The target is a FlgD/Vpr Ig-like domain-containing protein from an unclassified bacterium, and the sequence used here may be just one domain of it.

Target sequence: MDVSGLSGVSTPAVRSLDLTLAPNPANPRVVISWNLPQAGHLQTDVFDLAGRRVDRLVDGYREAGPGAVAWNGKDASGRAMSSGVYLVRVESAGLSENRSVTLVR

The binder is an antibody Fv, which starts as: VH: DVQLVESGGGLVQPGGSRKLSCAASGFTFSRYYMHWVRQAPEKGLEWVAYISESGKITYYADTVKGRFTISRDNPKNTLFLQMTSLRSEDTAMYYCARGGGGDFIFEGALDVWGAGTTVTVSS VL: DIQLTQSPASLAVSLGQRVTISCRASESLQLGSINLLQWYQQKPGQPPKLLIYAADNLQSGVPARFSGSGSGTDFSLNIHPVEEDDIAMYFCQQSLKAPYTFGGGTKLEIK

Backbone model:
């Protein structure tokens, strides 16, 4: 079985956000979870397949350690997004990870 | 119209420091991720660092991590690269490049480039 | 880090012919249905110029004789018909995972 998509498969020497999205598919809610190795500014964004940002879920200082935010399948104005594939990006200093999530309604 | 102009290059001794600047015009600078990319003589392109639109998130190539600092002054439409502990392998043309805006996932697609400024590290 | 391998390293073709330049990534560049791979042209003494983003999207102002294709780990830049203005180095670049690495380049000459 291919394990490339599993959270935490990186070696112990490689710093990562340990990013996980569950459930995937989302119906319509998905929890985006990370483990921040050092405290700092964190950004969490959702994009559609055209690459345009749907919502910015986190944009602020976060402590080191585990954290999470939920996306409810809506844009920043509260409008429900259609079923399909969405792209999630989480960034902090020296760390950037992207995942896809399928939204089912 | 859209323009990026680098400055601050020159000859520097190993172990020395240099601060590069990039003046941006013709677009809303504060909406874009900005990058430095370098090219050693007769060699390919090496991505160096990016900085997010607000300046709060940075990322560095391993070859420069701990020695280079990317920063921006949004009111002045200026991007910077502070270089320290310079080595001969840092000799290159340094390009300032505009990435996609923070409202797109394409922030790593570099659609505007300056003409570059040369840093030469030799004794 | 994601390594990109371009081939060929150089080539010479006659005007009007088709050129295909390959870029292979050490990991998939796919995110959902998009592929985060760019193509750049660099003429002597000039900075690089973006030609193609996200594998197959033609940048504004780039002639339609340039096209990109591929997915996952295998990508191609196609030039047809080749014109004298196309004498340049060509680089692929991935933007899926920082550091945003470039391929080694392909030199195109006209015979």
């Amino acid at each position: 079985m291919d394990v490339s998509g599993l959270s935490g498969v990186s070696t112990p020497a490689v710093r990562s956000l340990d990013l996980t999205l569950a459930p995937n598919p989302a119906n319509p809610r998905v929890v985006i979870s990370w483990n921040l190795p050092q405290a700092g500014h964190l950004q969490t964004d959702v994009f559609d397949l055209a690459g345009r940002r749907v919502d910015r879920l986190v944009d602020g200082y976060r402590e080191a350690g585990p954290g999470a935010v939920a996306w409810n399948g809506k844009d920043a104005s509260g409008r429900a997004m259609s079923s399909g594939v969405y792209l999630v990006r989480v960034e902090s200093a020296g760390l950037s990870e992207n995942r896809s999530v399928t939204l089912v309604r | 119209d859209v323009q990026l102009v680098e400055s601050g290059g020159g000859l520097v001794q190993p172990g020395g420091s240099r601060k590069l600047s990039c003046a941006a015009s013709g677009f809303t600078f504060s909406r874009y991720y900005m990058h430095w990319v370098r090219q050693a003589p007769e060699k390919g392109l090496e991505w160096v660092a990016y900085i997010s639109e607000s300046g709060k998130i940075t990322y560095y190539a391993d070859t420069v991590k701990g020695r280079f600092t990317i920063s921006r002054d949004n009111p002045k439409n200026t991007l910077f690269l502070q270089m320290t502990s310079l080595r001969s392998e840092d000799t290159a043309m340094y390009y300032c490049a505009r990435g996609g805006g923070g409202d797109f996932i394409f922030e790593g697609a570099l659609d505007v480039w300056g003409a570059g400024t040369t840093v030469t590290v030799s004794s | 880090d994601i390594q990109l391998t371009q081939s060929p390293a150089s080539l010479a073709v006659s005007l009007g012919q088709r050129v295909t330049i390959s870029c292979r990534a050490s990991e998939s560049l796919q995110l959902g249905s998009i592929n985060l791979l760019q193509w750049y042209q660099q003429k002597p003494g000039q900075p690089p110029k973006l030609l193609i983003y996200a594998a197959d999207n033609l940048q504004s102002g780039v002639p339609a004789r340039f096209s990109g294709s591929g997915s996952g780990t295998d990508f191609s830049l196609n030039i047809h018909p080749v014109e004298e203005d196309d004498i340049a180095m060509y680089f692929c670049q991935q933007s899926l995972k920082a550091p945003y690495t470039f391929g080694g380049g392909t030199k195109l000459e006209i015979k």

The site spans several strands and their neighbouring loops. The target's strands present hydrophobic Phe47 and Leu87 alongside polar or charged His41, Gln43, Arg56, Arg89, Glu91 and Asn98, while its loops contribute Leu49 to Arg53, Ala93 and Gly94.

All structures and binding outcomes here are computed predictions, not laboratory measurements. Binder residues are marked VH or VL, and unmarked residues belong to the target. Numbering runs sequentially along each chain.

The first mutant is VH Tyr33Ser + VH Lys56Tyr + VL Leu96Phe. At the start, VH Tyr33 rests against Glu91 and hydrogen-bonds to it, VH Lys56 touches His41, and the VL Leu96 backbone bonds to Asn98. This mutant would impair recognition of the target: true?

Result: True; predicted recognition is severely impaired, and the binder cannot be placed reliably. Serine is probably too short to reach Glu91, though any of the substitutions could contribute.

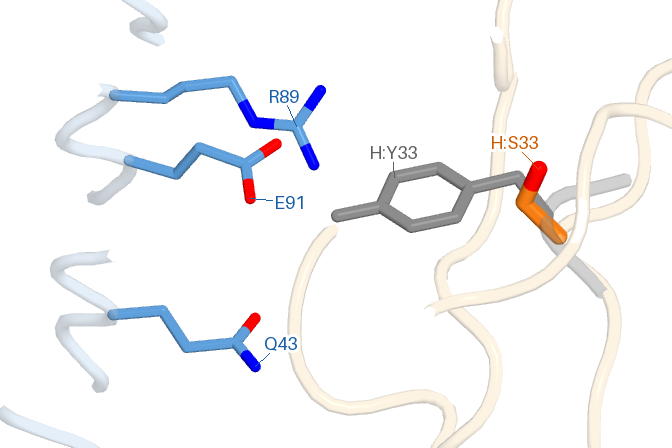
VH Tyr33Ser, with the old side chain in gray, the new one in orange, and target Gln43, Arg89 and Glu91 in blue. Each close-up shows one of several predicted models, with close polar atoms joined by dashes; a bond that most other predictions lack is treated as absent in the text.

Say we build VH Tyr33Leu + VL Leu31Ala + VL Ile34Leu into the starting design. VH Tyr33 partners Glu91, VL Leu31 lies against Leu87, Asn98 and Arg99, and VL Ile34 also meets Leu87. Gain, loss, or no real change?

Result: A large predicted loss, with no dependable binding arrangement. Removing the tyrosine hydroxyl and thinning the hydrophobic cover over Leu87 are both plausible causes.

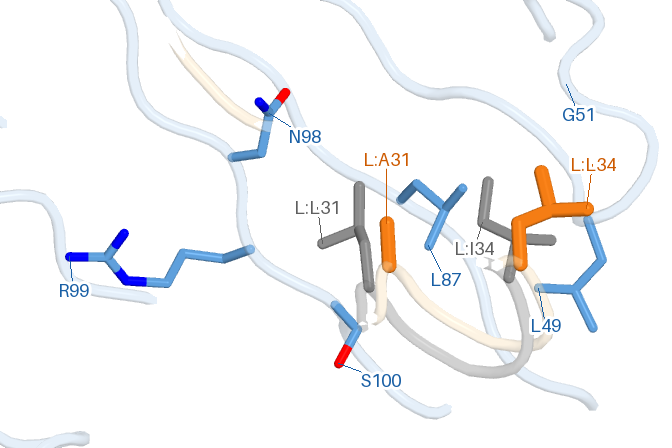
VL Leu31Ala + VL Ile34Leu, overlaid on the earlier pose, near target Leu49, Leu87, Asn98 and Arg99.

VH Phe104, in CDR-H3, leans on Arg52. Does VH Phe104Leu reduce how well the binder holds the target?

Result: Yes, the predicted hold is greatly reduced, and the binder's position becomes uncertain. Leucine is still hydrophobic, so the flat aromatic ring may be what matters beside arginine.

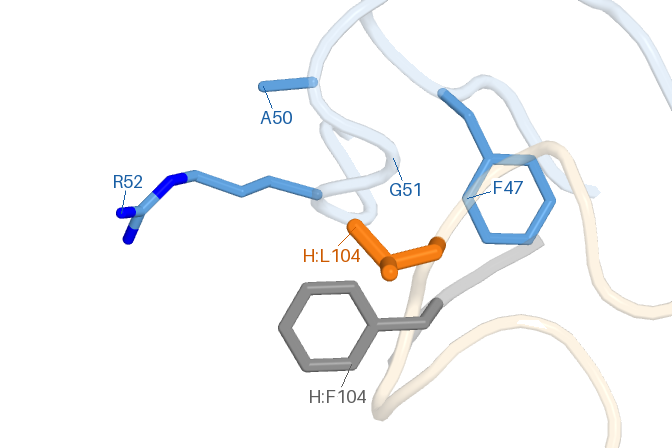
VH Phe104Leu beside target Phe47, Ala50, Gly51 and Arg52.

VL Leu31Val shortens the CDR-L1 side chain that touches Leu87, Asn98 and Arg99. What verdict would you give it?

Result: Very unfavourable; predicted binding falls sharply, leaving no trustworthy complex. Valine branches closer to the backbone and probably cannot fill the space that leucine reaches.

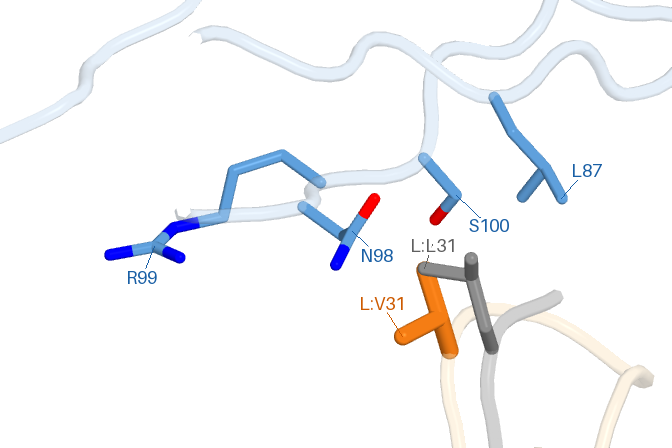
VL Leu31Val with target Leu87, Asn98, Arg99 and Ser100.

Now take VH Phe29Leu + VH Ile57Leu + VL Leu31Ile. VH Phe29 has no consistent target contact, VH Ile57 sits against His41, Gln43, Glu91 and Ser92, and VL Leu31 spans Leu87, Asn98 and Arg99. Is this mutant a stronger binder?

Result: No, it is predicted to be weaker. VH Leu29 stays off the target and VH Leu57 keeps the same partners, but VL Ile31 misses Arg99. Elsewhere, VH Asp103 gains a salt bridge to Arg53, while the VH Glu53 bridge to Arg56 and the VH Thr58 backbone bond to Gly94 disappear. Small changes in shape may be shifting the whole fit.

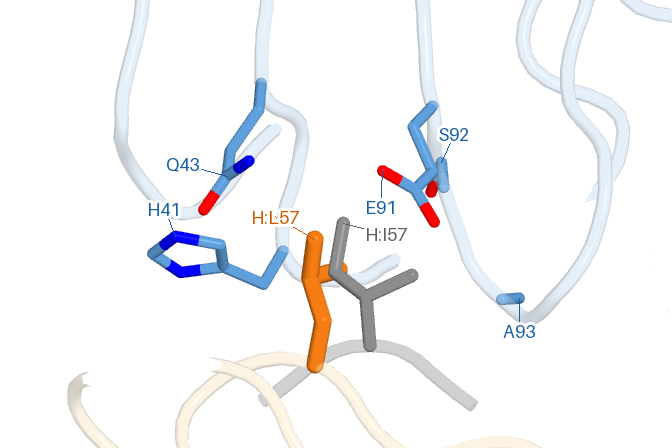
VH Ile57Leu among target His41, Gln43, Glu91 and Ser92.

VH Ile105 nestles against Phe47, Gly51 and Leu87, and its backbone hydrogen-bonds to that of Gly51. How does VH Ile105Ser alter the interaction?

Result: The modelled interaction is greatly diminished, with no clear docking position. A small polar serine probably leaves this hydrophobic patch uncovered.

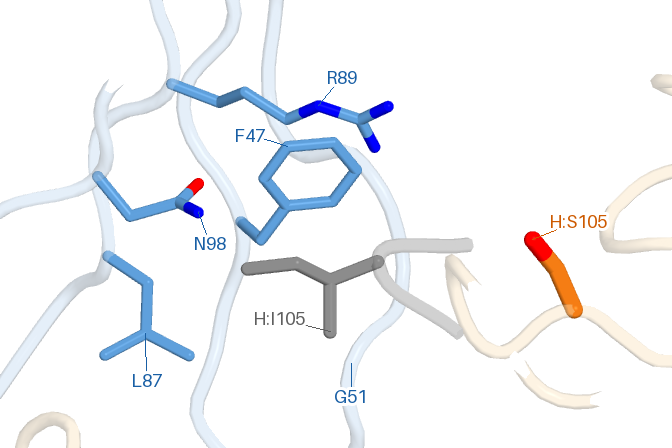
VH Ile105Ser, overlaid on the earlier pose, with target Phe47, Gly51, Leu87 and Arg89.

VH Phe104Glu puts a negative charge in place of the ring that touches Arg52. True or false: it would impair recognition?

Result: True; predicted recognition suffers badly, and no reliable complex emerges. A possible salt bridge apparently cannot replace the ring. As with leucine, the likely deficit is a broad surface that lies against arginine or supports the loop's shape.

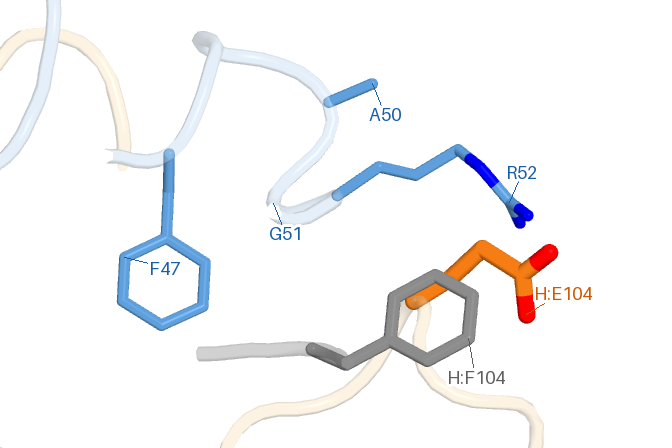
VH Phe104Glu, overlaid on the earlier pose, near target Phe47, Gly51 and Arg52.

Suppose we introduce VH Gly102Asn + VH Ile105Tyr + VL Ile34Val. The VH Gly102 backbone bonds to Arg53, VH Ile105 covers Phe47, Gly51 and Leu87, and VL Ile34 touches Leu87. Does binding gain, lose, or stay put?

Result: A heavy predicted loss, with no credible placement. Tyrosine may be too bulky at VH 105, where serine seemed too small, but the accompanying substitutions could also be responsible.

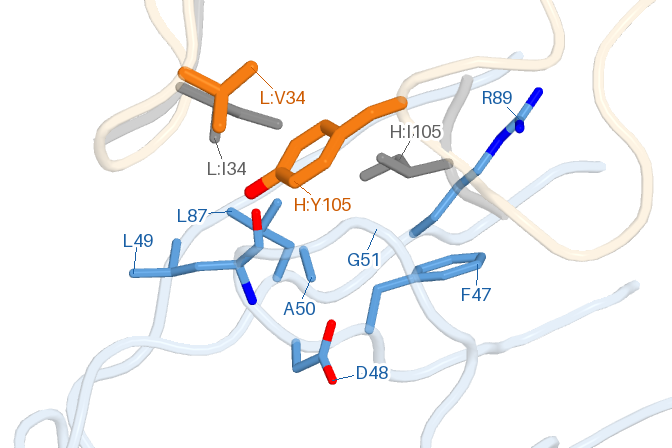
VH Ile105Tyr + VL Ile34Val with target Phe47, Leu49, Gly51 and Leu87.

VL Leu31Tyr + VL Gly32Thr + VL Ile34Arg changes CDR-L1. VL Leu31 and VL Ile34 both rest on Leu87, while VL Gly32 only grazes Val85, Leu87 and Ser100. May I ask whether this loosens the binder's hold?

Result: Yes, the computed hold is far weaker, and the complex is ill-defined. Crowding around Leu87, or a charge against it, could explain this.

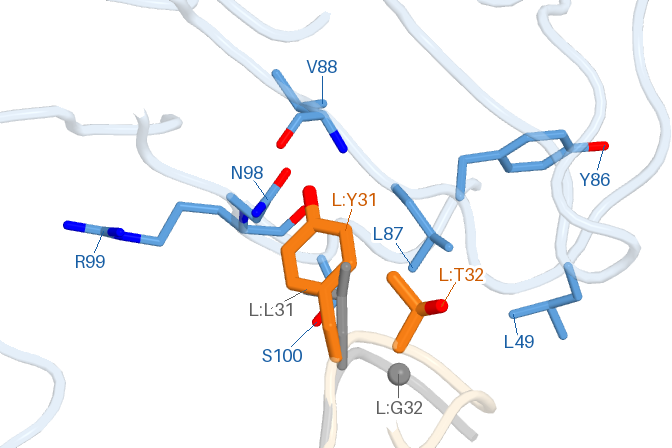
VL Leu31Tyr + VL Gly32Thr, overlaid on the earlier pose, near target Leu87, Asn98, Arg99 and Ser100.

VH Glu107 lies against Arg89 and forms a salt bridge with it. What is your verdict on VH Glu107Thr?

Result: Favourable; predicted binding goes up. VH Thr107 hydrogen-bonds to Arg89 instead. A compact, neutral partner may fit better and cost less to strip of water than a carboxylate. This mutant replaces the starting design as the best design so far.

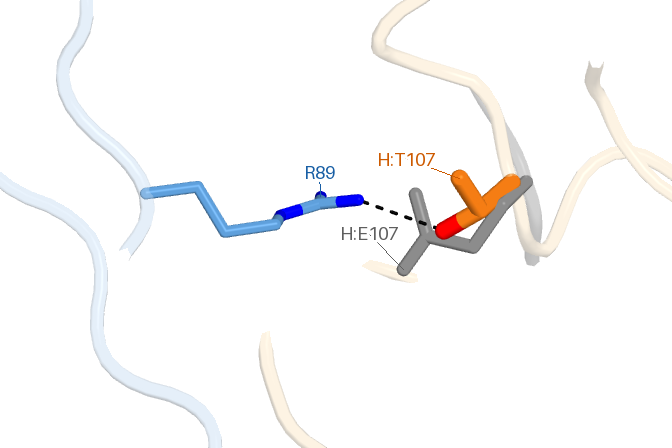
VH Glu107Thr beside target Arg89.

To that design, add VH Lys56Tyr + VL Ser33Gly + VL Ile34Met. VH Lys56 touches His41, VL Ser33 just brushes Leu49, and VL Ile34 meets Leu87. Is this a stronger binder?

Result: Yes, it is predicted to be stronger. VH Tyr56 stays against His41, VL Gly33 has no lasting contact, and VL Met34 reaches both Leu49 and Leu87. VH Tyr59 also gains contact with Ser96, and VH Phe106 a backbone bond to Gly51. Flexible methionine may suit the hydrophobic surface, though its contribution is not isolated. All three substitutions join the best design so far.

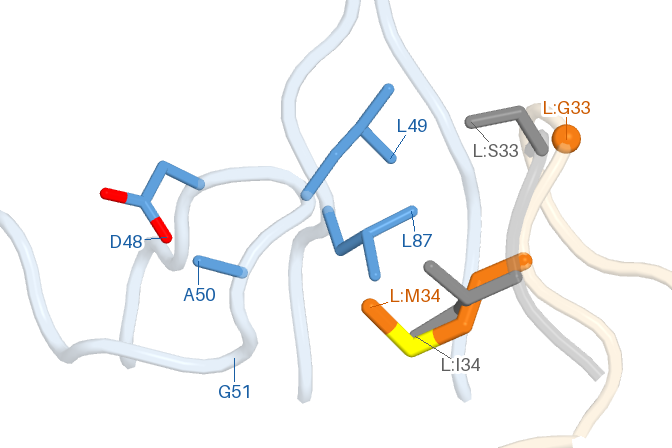
VL Ile34Met + VL Ser33Gly near target Leu49, Ala50, Gly51 and Leu87.

Consider VH Phe106Ile + VL Leu31Lys + VL Gly32Asp. VH Phe106 now touches Phe47, Gly51, Leu87, Arg89 and Asn98. VL Leu31 still meets Leu87, Asn98 and Arg99, and VL Gly32 skims the surface nearby. How does the interaction change?

Result: The predicted interaction is sharply diminished, with no reliable arrangement to inspect. Charges beside Leu87 and the loss of a well-surrounded ring are both likely liabilities.

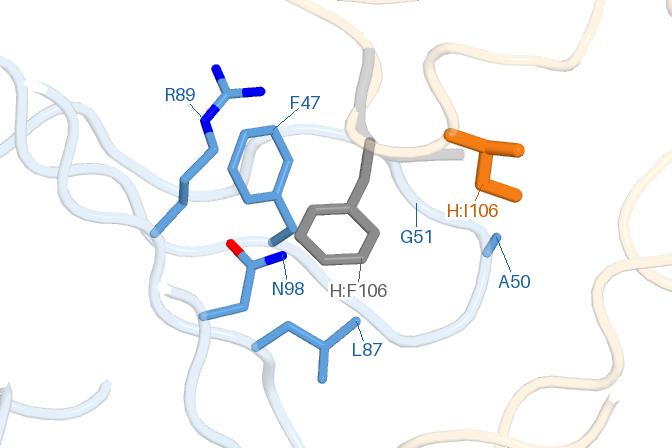
VH Phe106Ile among target Phe47, Gly51, Leu87, Arg89 and Asn98.

VH Phe106Leu alone replaces that same ring, whose contacts run from Phe47 and Gly51 to Leu87, Arg89 and Asn98. It would impair recognition: true?

Result: True, predicted recognition is impaired. VH Leu106 touches only Leu87 and loses the backbone bond to Gly51, while VL Met34 slips off Leu87. The ring probably fills this space and supports its neighbours better than a branched aliphatic chain.

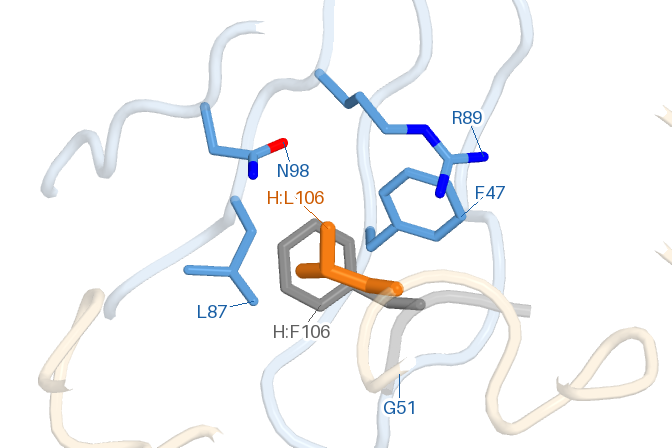
VH Phe106Leu with target Phe47, Gly51, Leu87, Arg89 and Asn98.

Say we make VH Tyr33Asp + VH Gly102Asp + VL Leu31Thr. In the best design so far, VH Tyr33 hydrogen-bonds to Gln43 and Glu91, VH Gly102 has no persistent contact, and VL Leu31 covers Leu87, Asn98 and Arg99. Gain, loss, or little change?

Result: A large predicted loss, and the binder's placement is uncertain. VH Asp33 may repel Glu91, and VL Thr31 resembles the short, branched valine that was damaging on its own.

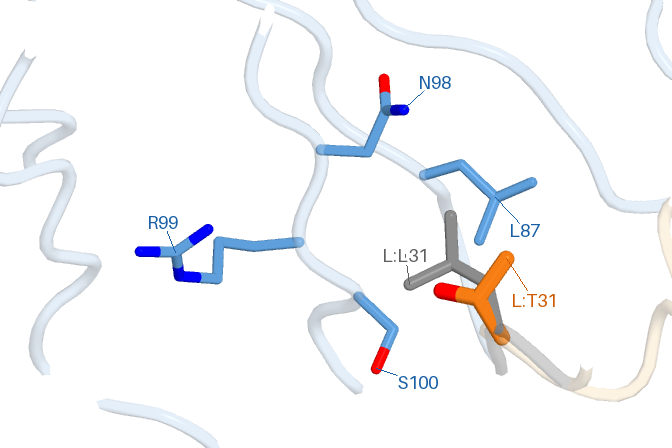
VL Leu31Thr, overlaid on the earlier pose, with target Leu87, Asn98, Arg99 and Ser100.

VH Gly101Glu + VH Ala109Val + VL Gln30Ser changes residues that make no regular contact with the target. What verdict would you give it?

Result: Favourable; predicted binding rises. The new residues also stay off the target, but VH Gly102 and VH Asp103 regain backbone bonds to Arg53, and VH Phe104 returns to Arg52. In exchange, VH Tyr33 loses its bond to Gln43, VH Glu53 a salt bridge to Arg53, and VH Phe106 its contact with Phe47. The benefit may be indirect, through loop shape, and cannot be assigned to one substitution. This becomes the best design so far.

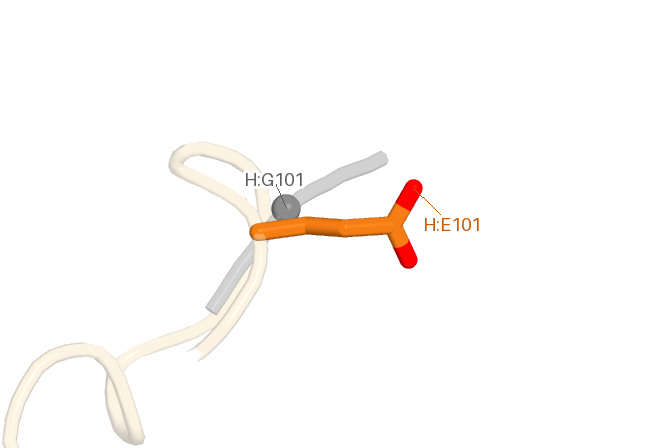
VH Gly101Glu, with no target residue near enough to draw.

VL Leu96 hydrogen-bonds to Asn98 through its backbone. Is the VL Leu96Phe mutant a stronger binder?

Result: No, it is predicted to bind about as well, and is not kept. The bond persists, presumably because it does not need a particular side chain, although VH Ile105 loses contact with Arg89. With this substitution and VH Lys56Tyr both tolerated in later designs, suspicion for the first mutant falls on VH Tyr33Ser.

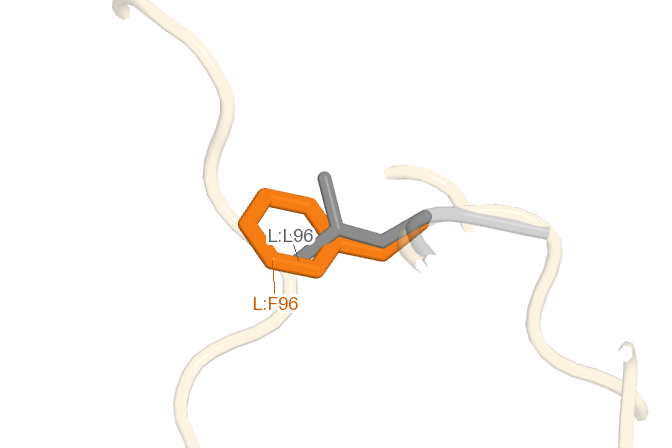
VL Leu96Phe, with no target residue close enough to show.

Next is VH Ile57Val + VL Met34Phe + VL Leu96Ile. VH Ile57 touches His41, Gln43, Glu91 and Ser92, VL Met34 spans Leu49 and Leu87, and the VL Leu96 backbone bonds to Asn98. How is the interaction altered?

Result: The computed interaction is greatly diminished. VH Val57 no longer reaches His41, VL Phe34 adds contacts with Ala50 and Gly51, and VL Ile96 keeps the backbone bond. Meanwhile VH Phe106 leaves Gly51 and VH Thr107 loses its bond to Arg89. The rigid ring at VL 34 may displace CDR-H3, and the shorter valine may add to the cost.

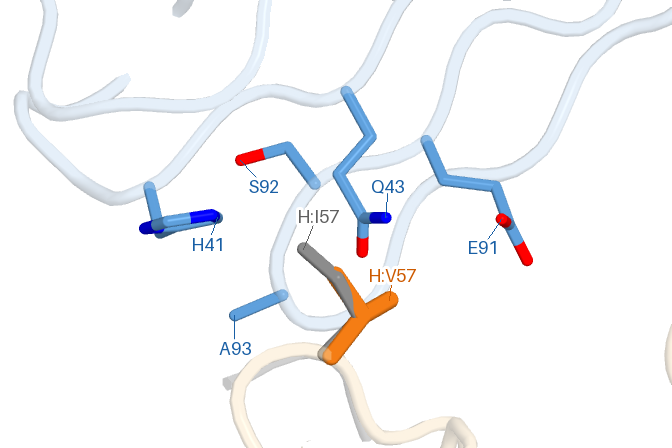
VH Ile57Val among target His41, Gln43, Glu91 and Ser92.

Take VH Glu53Asp + VH Tyr59His + VH Gly102Trp. VH Glu53 forms a salt bridge with Arg56, VH Tyr59 lies on Gly94 and Leu95, and the VH Gly102 backbone bonds to Arg53 and Arg89. Does this mutant reduce the binder's hold?

Result: No, the predicted hold is about the same, and the mutant is not carried forward. VH Asp53 loses the salt bridge, while VH His59 adds contact with Ser96 and a hydrogen bond to the Leu95 backbone. VH Trp102 trades the backbone bonds for packing against Arg53 and Arg56. Gains and losses may cancel, or each may matter little.

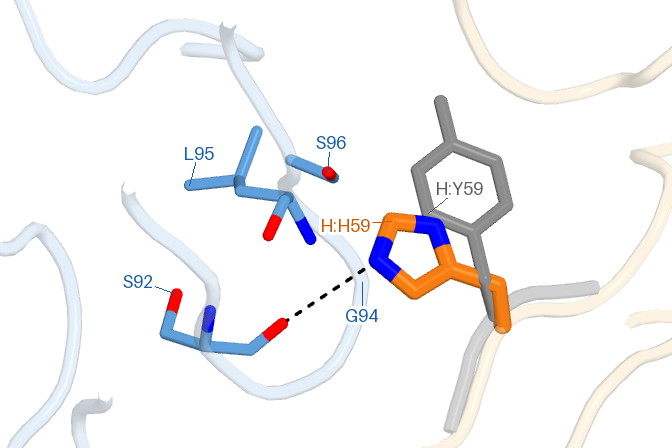
VH Tyr59His beside target Ser92, Gly94, Leu95 and Ser96.

The best design overall carries VH Lys56Tyr + VH Gly101Glu + VH Glu107Thr + VH Ala109Val + VL Gln30Ser + VL Ser33Gly + VL Ile34Met. It is predicted to bind far better than the starting design, and its interface is modelled with confidence.

Final sequence: VH: DVQLVESGGGLVQPGGSRKLSCAASGFTFSRYYMHWVRQAPEKGLEWVAYISESGYITYYADTVKGRFTISRDNPKNTLFLQMTSLRSEDTAMYYCARGGEGDFIFTGVLDVWGAGTTVTVSS VL: DIQLTQSPASLAVSLGQRVTISCRASESLSLGGMNLLQWYQQKPGQPPKLLIYAADNLQSGVPARFSGSGSGTDFSLNIHPVEEDDIAMYFCQQSLKAPYTFGGGTKLEIK

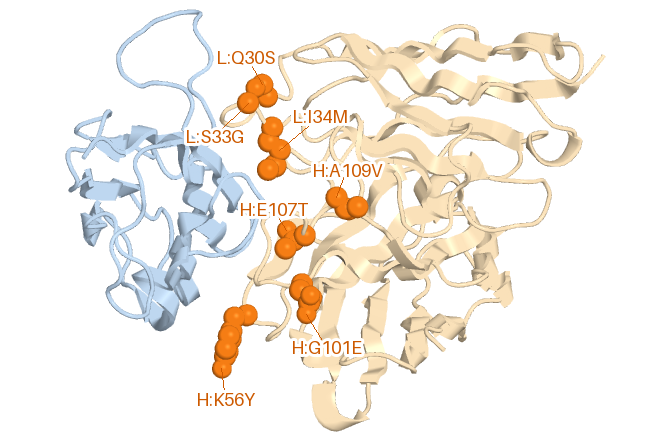
The whole final complex, with the target in pale blue, the binder in pale orange, and side chains that differ from the start as orange spheres.

Against this target, the predictions favour closely fitted hydrophobic side chains around Phe47, Leu87 and the Leu49 to Arg53 loop. Single substitutions give the clearest support: phenylalanine at VH 104 against Arg52, isoleucine at VH 105 over Phe47 and Gly51, phenylalanine at VH 106 beside Gly51, and leucine at VL 31 across Leu87, Asn98 and Arg99. Facing Arg89, they prefer a small, neutral threonine at VH 107 to glutamate.

Combined substitutions point more tentatively to tyrosine at VH 33 for Glu91, isoleucine at VH 57 and tyrosine at VH 56 by His41, and methionine at VL 34 between Leu49 and Leu87. Loop positions outside the contact surface are worth varying, and VL 96 and perhaps VH 53, 59 and 102 allow some freedom.

The predictions argue against shortening VL Leu31, making VH 105 small and polar, or removing the rings at VH 104 and 106, and probably against placing charges beside Leu87. Although the site is rich in arginine, they favour shape fit and hydrogen bonding there over simply supplying the opposite charge.